Client: The target is a phage tail assembly protein from Shinella: MQTLYAYQVSPGSDDTLFFALTVEECRAAAIAQRRELRIDTDSDEIGAMAMYECLLRVDLMSLLDILNFPEDGYRRLLVSKKMIGLVVD

The starting design is an 88-residue minibinder: SSIREIFEELSRYILEEIKPFVNEEQRENIADDLEELEDKLTKRNLKSLIAALEDEVEFAKEKGGNFKDEEDAEEKIEDFKEFADELD

Here is the predicted structure of the unmutated complex.
């Protein structure tokens, strides 16, 4: 089991998670992506992003799952996902 | 206004529900983030929070999460969704 931290850009619309090794790195990455989204959309109206503490199964079978089912990605590895914060700025 | 009342009730619910699943530091961090969200409260931000909780409840029903009673949480979240949808 490995603990990683993730942020979700568009809760309710897109299930995609972006992972980091620490809470601080996760928050920084989310903030950076919010800046890019504001530039790309020319808009200040970005919805709140959620941050999670994630437990992932990390072993040879998990790697095999990613290699054989790339469309599912990390979703097969997720054991637990718990909201631990929000990014709103 | 109505959006602030919904948010305050939702914030209280979240903080009470997560107590057994997070440490004190994590709880304080979530509380701080909720305070920041209150300062920038919009219908979109409120709906994003509700959607994240809904996704977390769905996940918790299978595997585990921040909820004492997933069925109660589903009912509460549906109420919040209805309240938020009625906002202009």
């Amino acid at each position: 089991m490995q603990t990683l931290y993730a942020y979700q850009v568009s809760p309710g619309s897109d299930d995609t998670l972006f992972f980091a090794l620490t809470v601080e790195e996760c928050r920084a990455a989310a903030i950076a992506q919010r800046r890019e989204l504001r530039i790309d959309t020319d808009s200040d109206e970005i919805g709140a992003m959620a941050m999670y503490e994630c437990l992932l199964r990390v072993d040879l079978m998990s790697l095999l799952d990613i290699l054989n089912f790339p469309e599912d990605g990390y979703r097969r590895l997720l054991v637990s996902k718990k909201m631990i914060g929000l990014v709103v700025d | 206004s109505s959006i602030r009342e919904i948010f305050e009730e939702l914030s209280r619910y979240i903080l009470e529900e997560i107590k057994p699943f997070v440490n004190e530091e994590q709880r304080e961090n979530i509380a701080d983030d909720l305070e920041e969200l209150e300062d920038k409260l919009t219908k979109r931000n409120l709906k994003s929070l509700i959607a994240a909780l809904e996704d977390e409840v769905e996940f918790a029903k299978e595997k585990g999460g921040n909820f004492k009673d997933e069925e109660d949480a589903e009912e509460k979240i549906e109420d919040f969704k209805e309240f938020a949808d009625e906002l202009d």

How does it sit?

Consultant: Mainly on its second and third helices. Binder Ile30, Leu49 and Leu53 cover the target strand from Met83 to Leu86, binder Asp33 forms a salt bridge with target Arg27, and binder Phe59 lies across target Leu78 to Lys81. These structures and all the binding effects, however plausible, are computed rather than measured.

Client: The first trial makes L37F and E56Q in the binder. Leu37 touches target Val88, while Glu56 touches target Lys82 and Met83 and hydrogen-bonds to the latter's backbone. Is affinity likely to rise or fall?

Consultant: It is predicted to fall sharply, so the start remains the current lead. Phe37 adds target Ala48, but Gln56 keeps only the packing against target Met83. The lost hydrogen bond or the bulkier ring could be responsible.

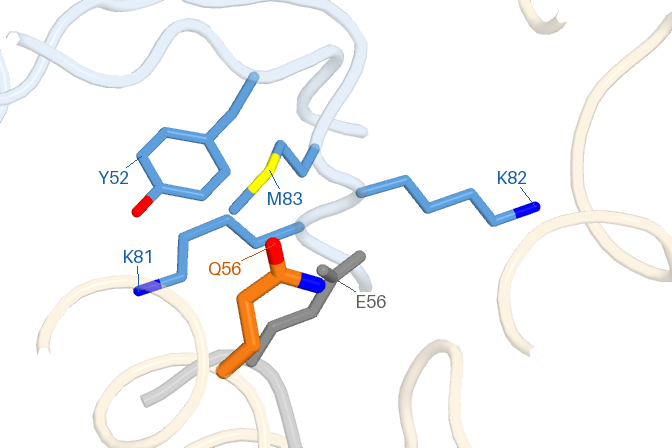
E56Q, with the old side chain in gray, the new in orange, and target Tyr52, Lys81, Lys82 and Met83 in blue. The close-ups each come from a single predicted structure, whose polar contacts are dashed; the text follows the consensus of the predictions, so the two can differ.

Client: Would Q26L, D55V and N66A strengthen the grip? Gln26 hydrogen-bonds to target Glu53, Asp55 grazes target Gln8, Gly12 and Lys81, and Asn66 rests on target Lys82.

Consultant: No, the modelled grip is far weaker. Leu26 meets target Ile84 but cannot make the hydrogen bond, Val55 stays peripheral, and Ala66 loses contact. Removing these polar side chains seems to cost more than it returns.

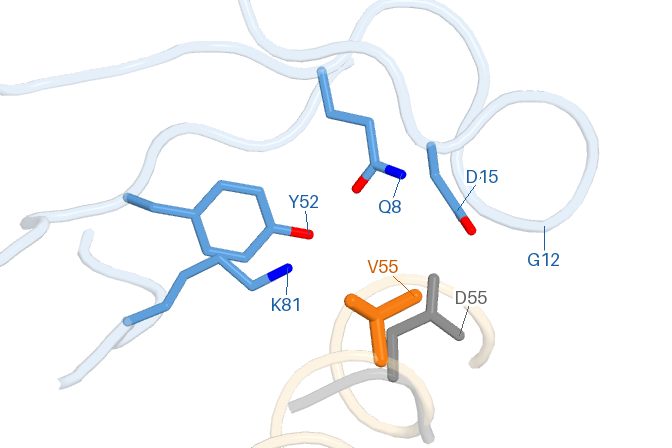
D55V beside target Gln8, Tyr52 and Lys81.

Client: Take D55Y, F59E and K63I. Asp55 is peripheral, Phe59 covers target Leu78 to Lys81, and Lys63 bonds to target Leu78's backbone. Is this worse than the current lead?

Consultant: Yes, it is predicted to bind worse. Tyr55 reaches target Asp15 and Ile63 touches target Leu78 and Ser80, but Glu59 retains only target Lys81. A carboxylate probably cannot replace the ring's broad packing, though that substitution is not isolated.

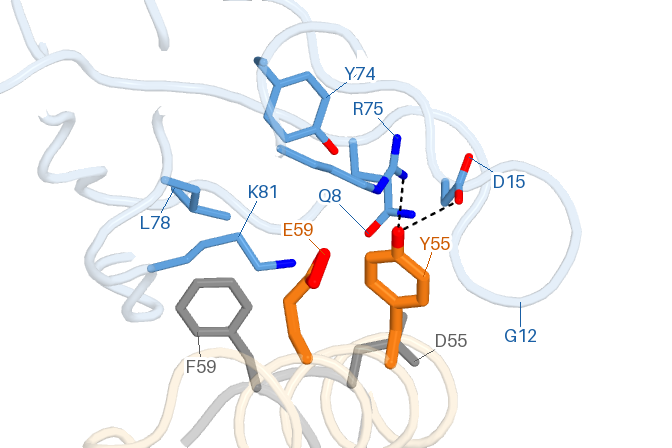
D55Y and F59E near target Asp15, Leu78 and Lys81.

Client: What affinity change is expected from E56W with F59I? Glu56 and Phe59 together span target Leu78 to Met83.

Consultant: A large predicted decrease. The binder cannot be placed reliably, so its new contacts are unknown. Tryptophan may crowd the strand, or isoleucine may cover it poorly.

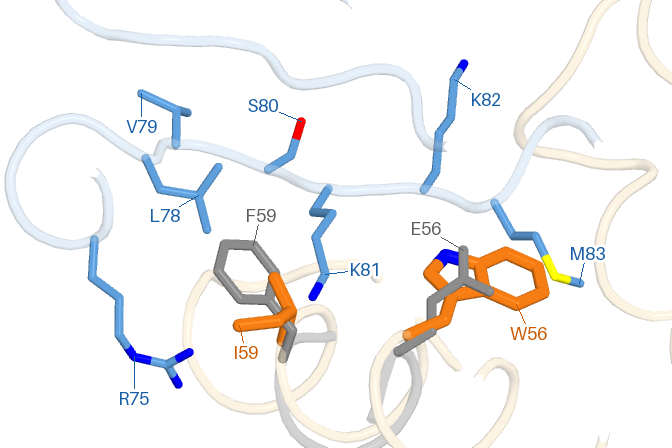
F59I and E56W alongside target Leu78 through Met83.

Client: Can I order I30L with E56K without worrying about binding? Ile30 lies on target Met83, Ile84 and Gly85, and Glu56 holds target Lys82 and Met83.

Consultant: No, binding is expected to drop. Leu30 shifts toward target Leu86, Lys56 hardly engages, and binder Leu49 and Leu53 leave target Met83. A positive charge may be unwelcome beside target Lys81 and Lys82.

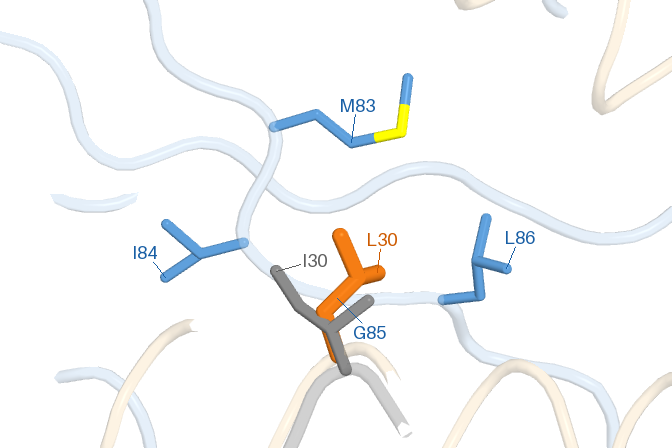
I30L against target Met83, Ile84, Gly85 and Leu86.

Client: If N66L and K68N were made, would the binder lose grip? Asn66 touches target Lys82, and Lys68 has no lasting contact.

Consultant: Yes, its predicted grip loosens. Leu66 still touches target Lys82 and Asn68 stays free. Despite gains elsewhere, binder Leu49 and Leu53 again leave target Met83, suggesting that the loop influences how the helix sits.

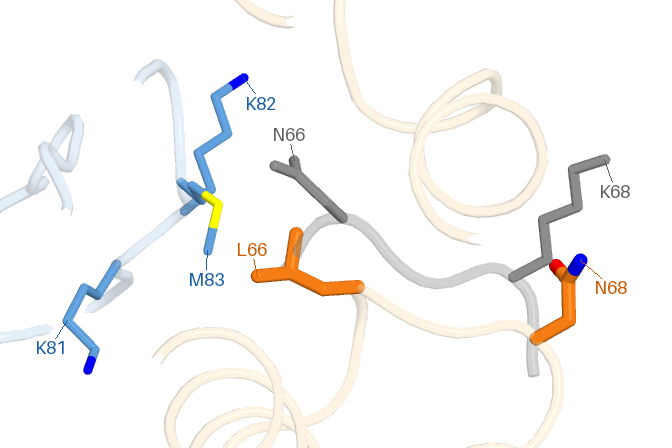
N66L and K68N with target Lys81, Lys82 and Met83.

Client: Assess D33Q with F59L for gain or loss. Asp33 pairs with target Arg27 and bonds to target Leu86's backbone, while Phe59 covers target Leu78 to Lys81.

Consultant: A large loss of affinity is predicted, with no dependable bound arrangement. Neutral glutamine cannot form the salt bridge, a plausible cause, although the smaller Leu59 may contribute.

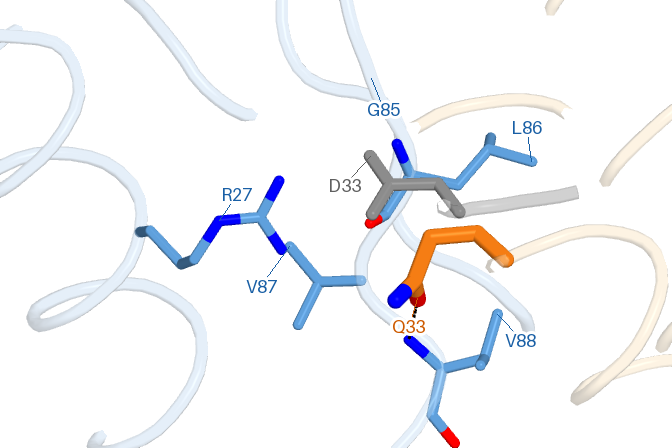
D33Q near target Arg27, Gly85 and Leu86.

Client: Would K40E, A52R and K63D strengthen binding? Lys40 touches target Val88, Ala52 sits on target Pro11, and Lys63 bonds to target Leu78's backbone.

Consultant: No, computed binding weakens greatly. Arg52 bonds to the backbone of target Gln8, Val9 and Ala48, but binder Asn45 and Ser48 release that alanine. Glu40 only brushes target Val88, and Asp63 disengages. The long arginine may win its contacts by displacing its neighbours.

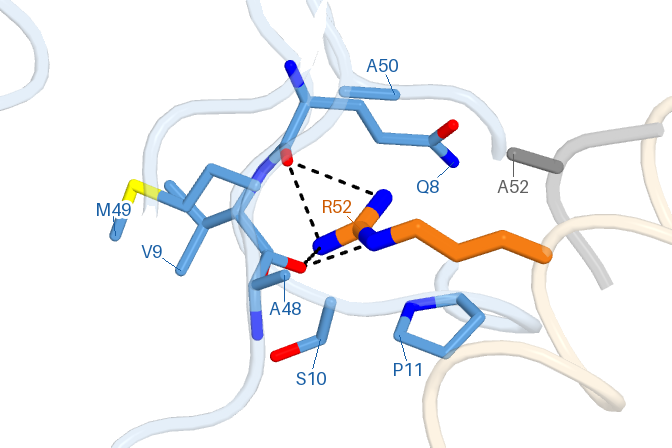
A52R among target Gln8, Val9, Pro11 and Ala48.

Client: Is the binder worse after R44H and A51R? Arg44 lies on target Glu45 and Gly47, bonding to the former's backbone, and Ala51 touches target Pro11.

Consultant: Yes, it is expected to bind worse. His44 bonds to target Gly47's backbone instead, and Arg51 touches target Pro11 and Gly12. Losing a positive charge beside target Glu45 may outweigh those additions.

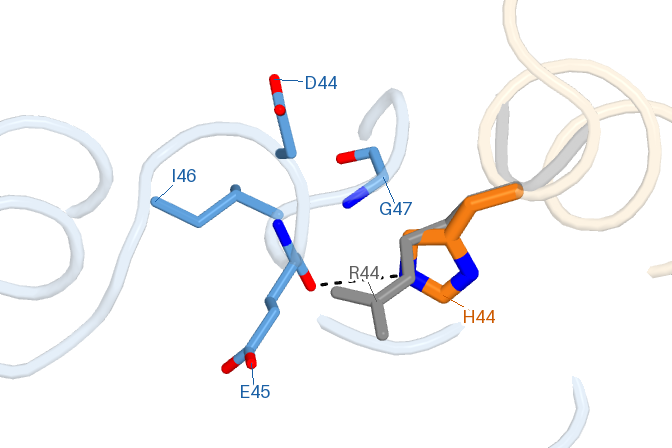
R44H beside target Asp44, Glu45, Ile46 and Gly47.

Client: What should R44Y with F59L do to affinity? Arg44 meets target Glu45 and Gly47, and Phe59 spans target Leu78 to Lys81.

Consultant: A decrease is predicted. Tyr44 lies along target Glu45 to Gly47 without the hydrogen bond, and Leu59 misses target Val79 and Ser80. Binder Gln26 also releases target Glu53. Lost charge and reduced coverage could both matter.

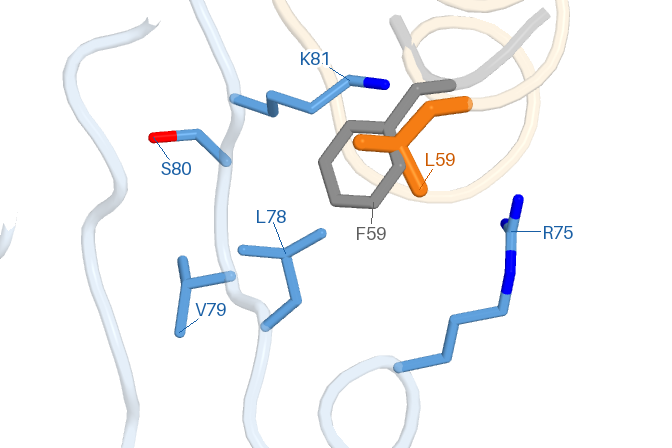
F59L against target Leu78, Val79, Ser80 and Lys81.

Client: Is L49S with D55E safe to order? Leu49 nestles against target Met83 and Leu86, whereas Asp55 only skims the surface.

Consultant: No, predicted binding drops steeply, and no trustworthy placement emerges. I suspect that small, polar serine leaves a hydrophobic patch uncovered, but there are no contacts to confirm it.

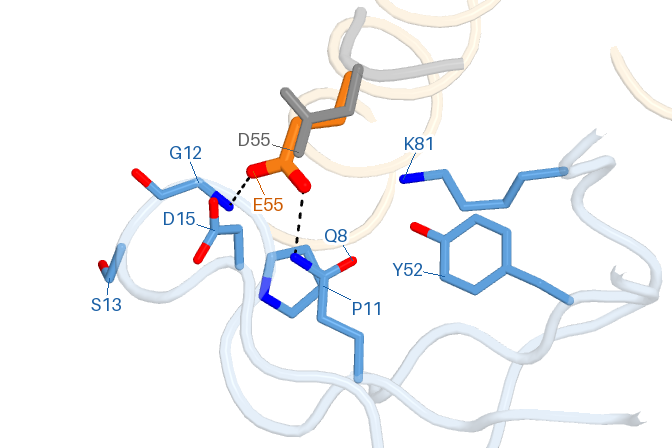
D55E near target Gln8, Gly12 and Lys81.

Client: Would the binder lose grip with E36H, E56Q and G65W? Glu36 touches target Val88, Glu56 holds target Lys82 and Met83, and Gly65 has no stable partner.

Consultant: Yes, the modelled grip loosens. Yet His36 bonds to target Asp89, Gln56 bonds to the backbone of target Lys81 and Met83, and Trp65 meets target Lys82. Binder Leu53 and Asn66 lose packing, but the contacts do not clearly explain the result.

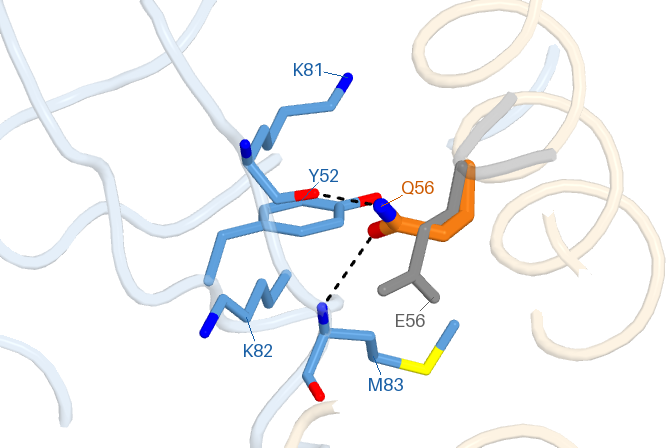
E56Q beside target Tyr52, Lys81, Lys82 and Met83.

Client: Are Q26Y, L37F and E56K likely to gain or lose affinity? Gln26 bonds to target Glu53, Leu37 touches target Val88, and Glu56 bonds to target Met83's backbone.

Consultant: They are predicted to lose a great deal. Tyr26 meets target Val23 and Ile84, Phe37 adds target Ala48 and Leu86, and Lys56 moves to target Lys81. Target Met83 gains backbone bonds with binder Phe21 and Asn23 but loses binder Leu49 and Leu53, suggesting an unfavorable reseating.

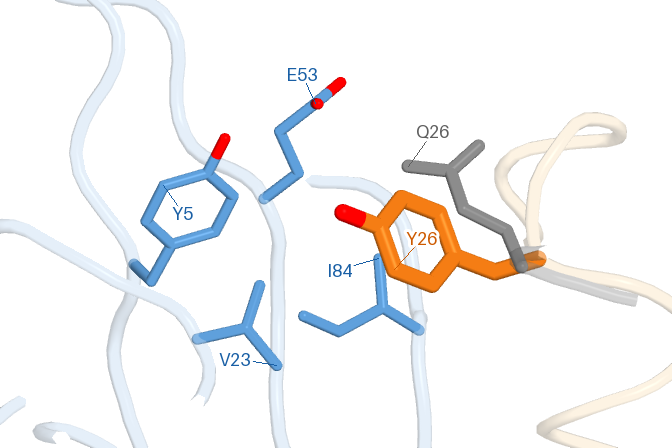
Q26Y near target Val23, Glu53 and Ile84.

Client: Would E36D with A52E tighten the hold? Glu36 rests on target Val88, and Ala52 on target Pro11.

Consultant: No, the computed hold is much weaker. The shorter Asp36 scarcely reaches target Val88, and Glu52 moves to target Ala50, while binder Arg44, Ser48 and Leu49 lose contacts. As with arginine, a long side chain at 52 may not fit.

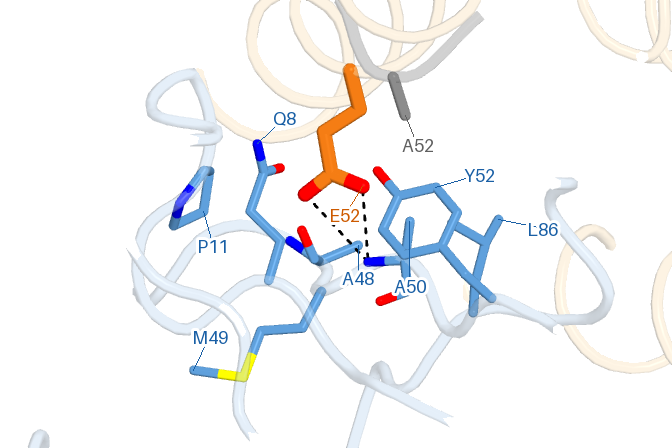
A52E among target Pro11, Ala48 and Ala50.

Client: Do I30L and E70P make a worse binder than the current lead? Ile30 covers target Met83 to Gly85, and Glu70, in the fourth helix, has no regular target contact.

Consultant: No, it is predicted to bind better and becomes the current lead. Leu30 covers target Ile84 to Leu86, binder Leu34 reaches target Leu86, and binder Lys40 reaches target Asp89, though binder Arg44 loses its backbone bond. Pro70 stays off the interface and might stiffen the binder locally. Since I30L also appears in a losing pair with E56K, neither substitution earns sole credit.

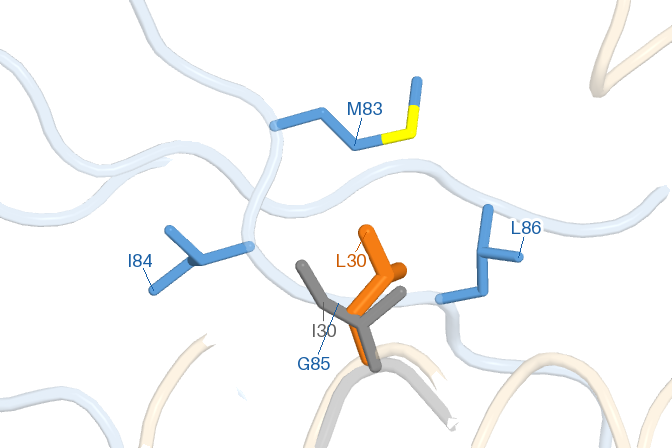
I30L alongside target Met83, Ile84, Gly85 and Leu86.

Client: On that lead, what affinity change is expected from V22L, E56Q and G64P? Val22 grazes target Lys82, Glu56 holds target Lys82 and Met83, and Gly64 makes no persistent contact.

Consultant: A predicted increase, so all three join the current lead. Leu22 remains marginal. Gln56 lies against target Tyr52 and bonds to both backbone and side chain of target Lys81. Pro64 pairs backbone to backbone with that lysine, while binder Asp55 and Asn66 bond to the backbone of target Gly12 and Met83, respectively. Some packing around target Met83 to Leu86 is lost. Proline may organize the loop for this network, which could explain why E56Q fares poorly in other company.

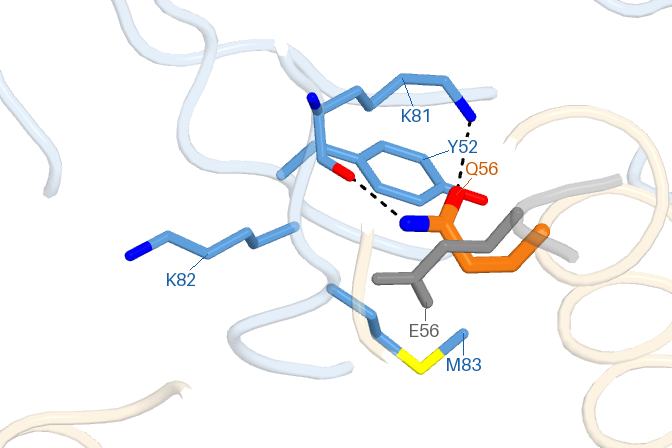
E56Q with target Tyr52, Lys81, Lys82 and Met83.

Client: Can I add R44A and N66L without losing binding? Arg44 now forms a salt bridge with target Glu45, and Asn66 touches target Lys82 and bonds to target Met83's backbone.

Consultant: No, binding is expected to drop, so neither is kept. Ala44 hardly reaches the target, Leu66 keeps only target Lys82, and binder Asp55, Gln56 and Lys63 lose hydrogen bonds. Nonpolar replacements probably cannot sustain these polar attachments.

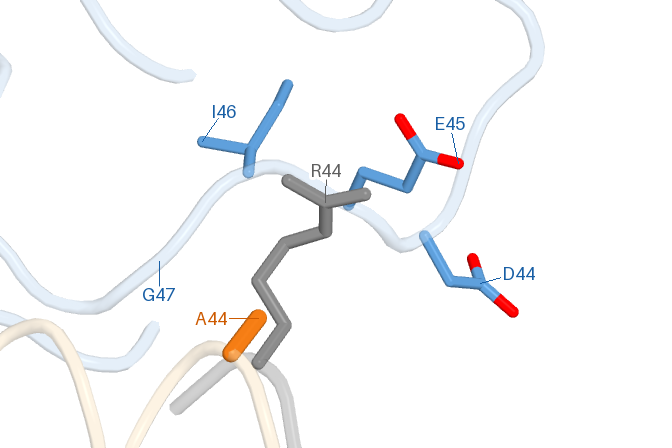
R44A near target Asp44, Glu45, Ile46 and Gly47.

Client: Which design is best overall?

Consultant: The one carrying V22L, I30L, E56Q, G64P and E70P. It is predicted to bind far better than the start, with a confidently modelled interface: SSIREIFEELSRYILEEIKPFLNEEQRENLADDLEELEDKLTKRNLKSLIAALEDQVEFAKEKPGNFKDPEDAEEKIEDFKEFADELD

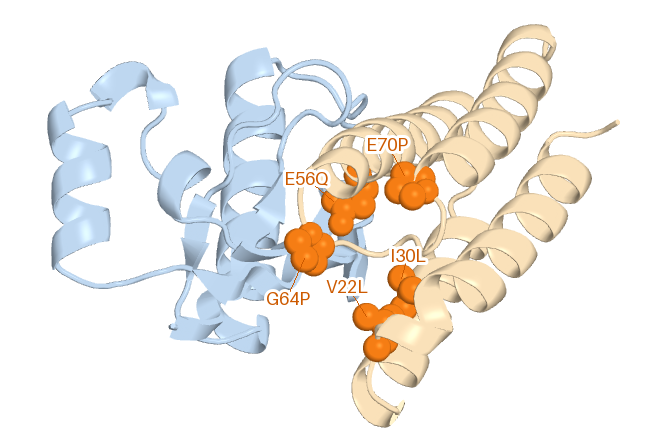
The final complex, with the target in pale blue, the binder in pale orange, and side chains that differ from the start as orange spheres.

Client: What does this target want from a binder?

Consultant: Every substitution comes with others, so individual preferences are inferences. The predictions favor aliphatic side chains at binder positions 30, 34, 37, 49 and 53 over target Met83 to Val88, with aromatic Phe59 beside target Leu78. Around that packing they favor complementary charges, binder Asp33 for target Arg27 and binder Arg44 for target Glu45. They also favor hydrogen bonds from binder Gln26 to target Glu53, and from binder Gln56, Lys63 and Asn66 to the target's backbone, with Gln56 succeeding in the design that includes Pro64.

They favor keeping binder Ala52 small, and avoiding lysine or tryptophan at 56, phenylalanine at 37, serine at 49 and nonpolar residues at 66. Added contacts alone do not ensure better predicted binding, especially when a larger side chain displaces those already there.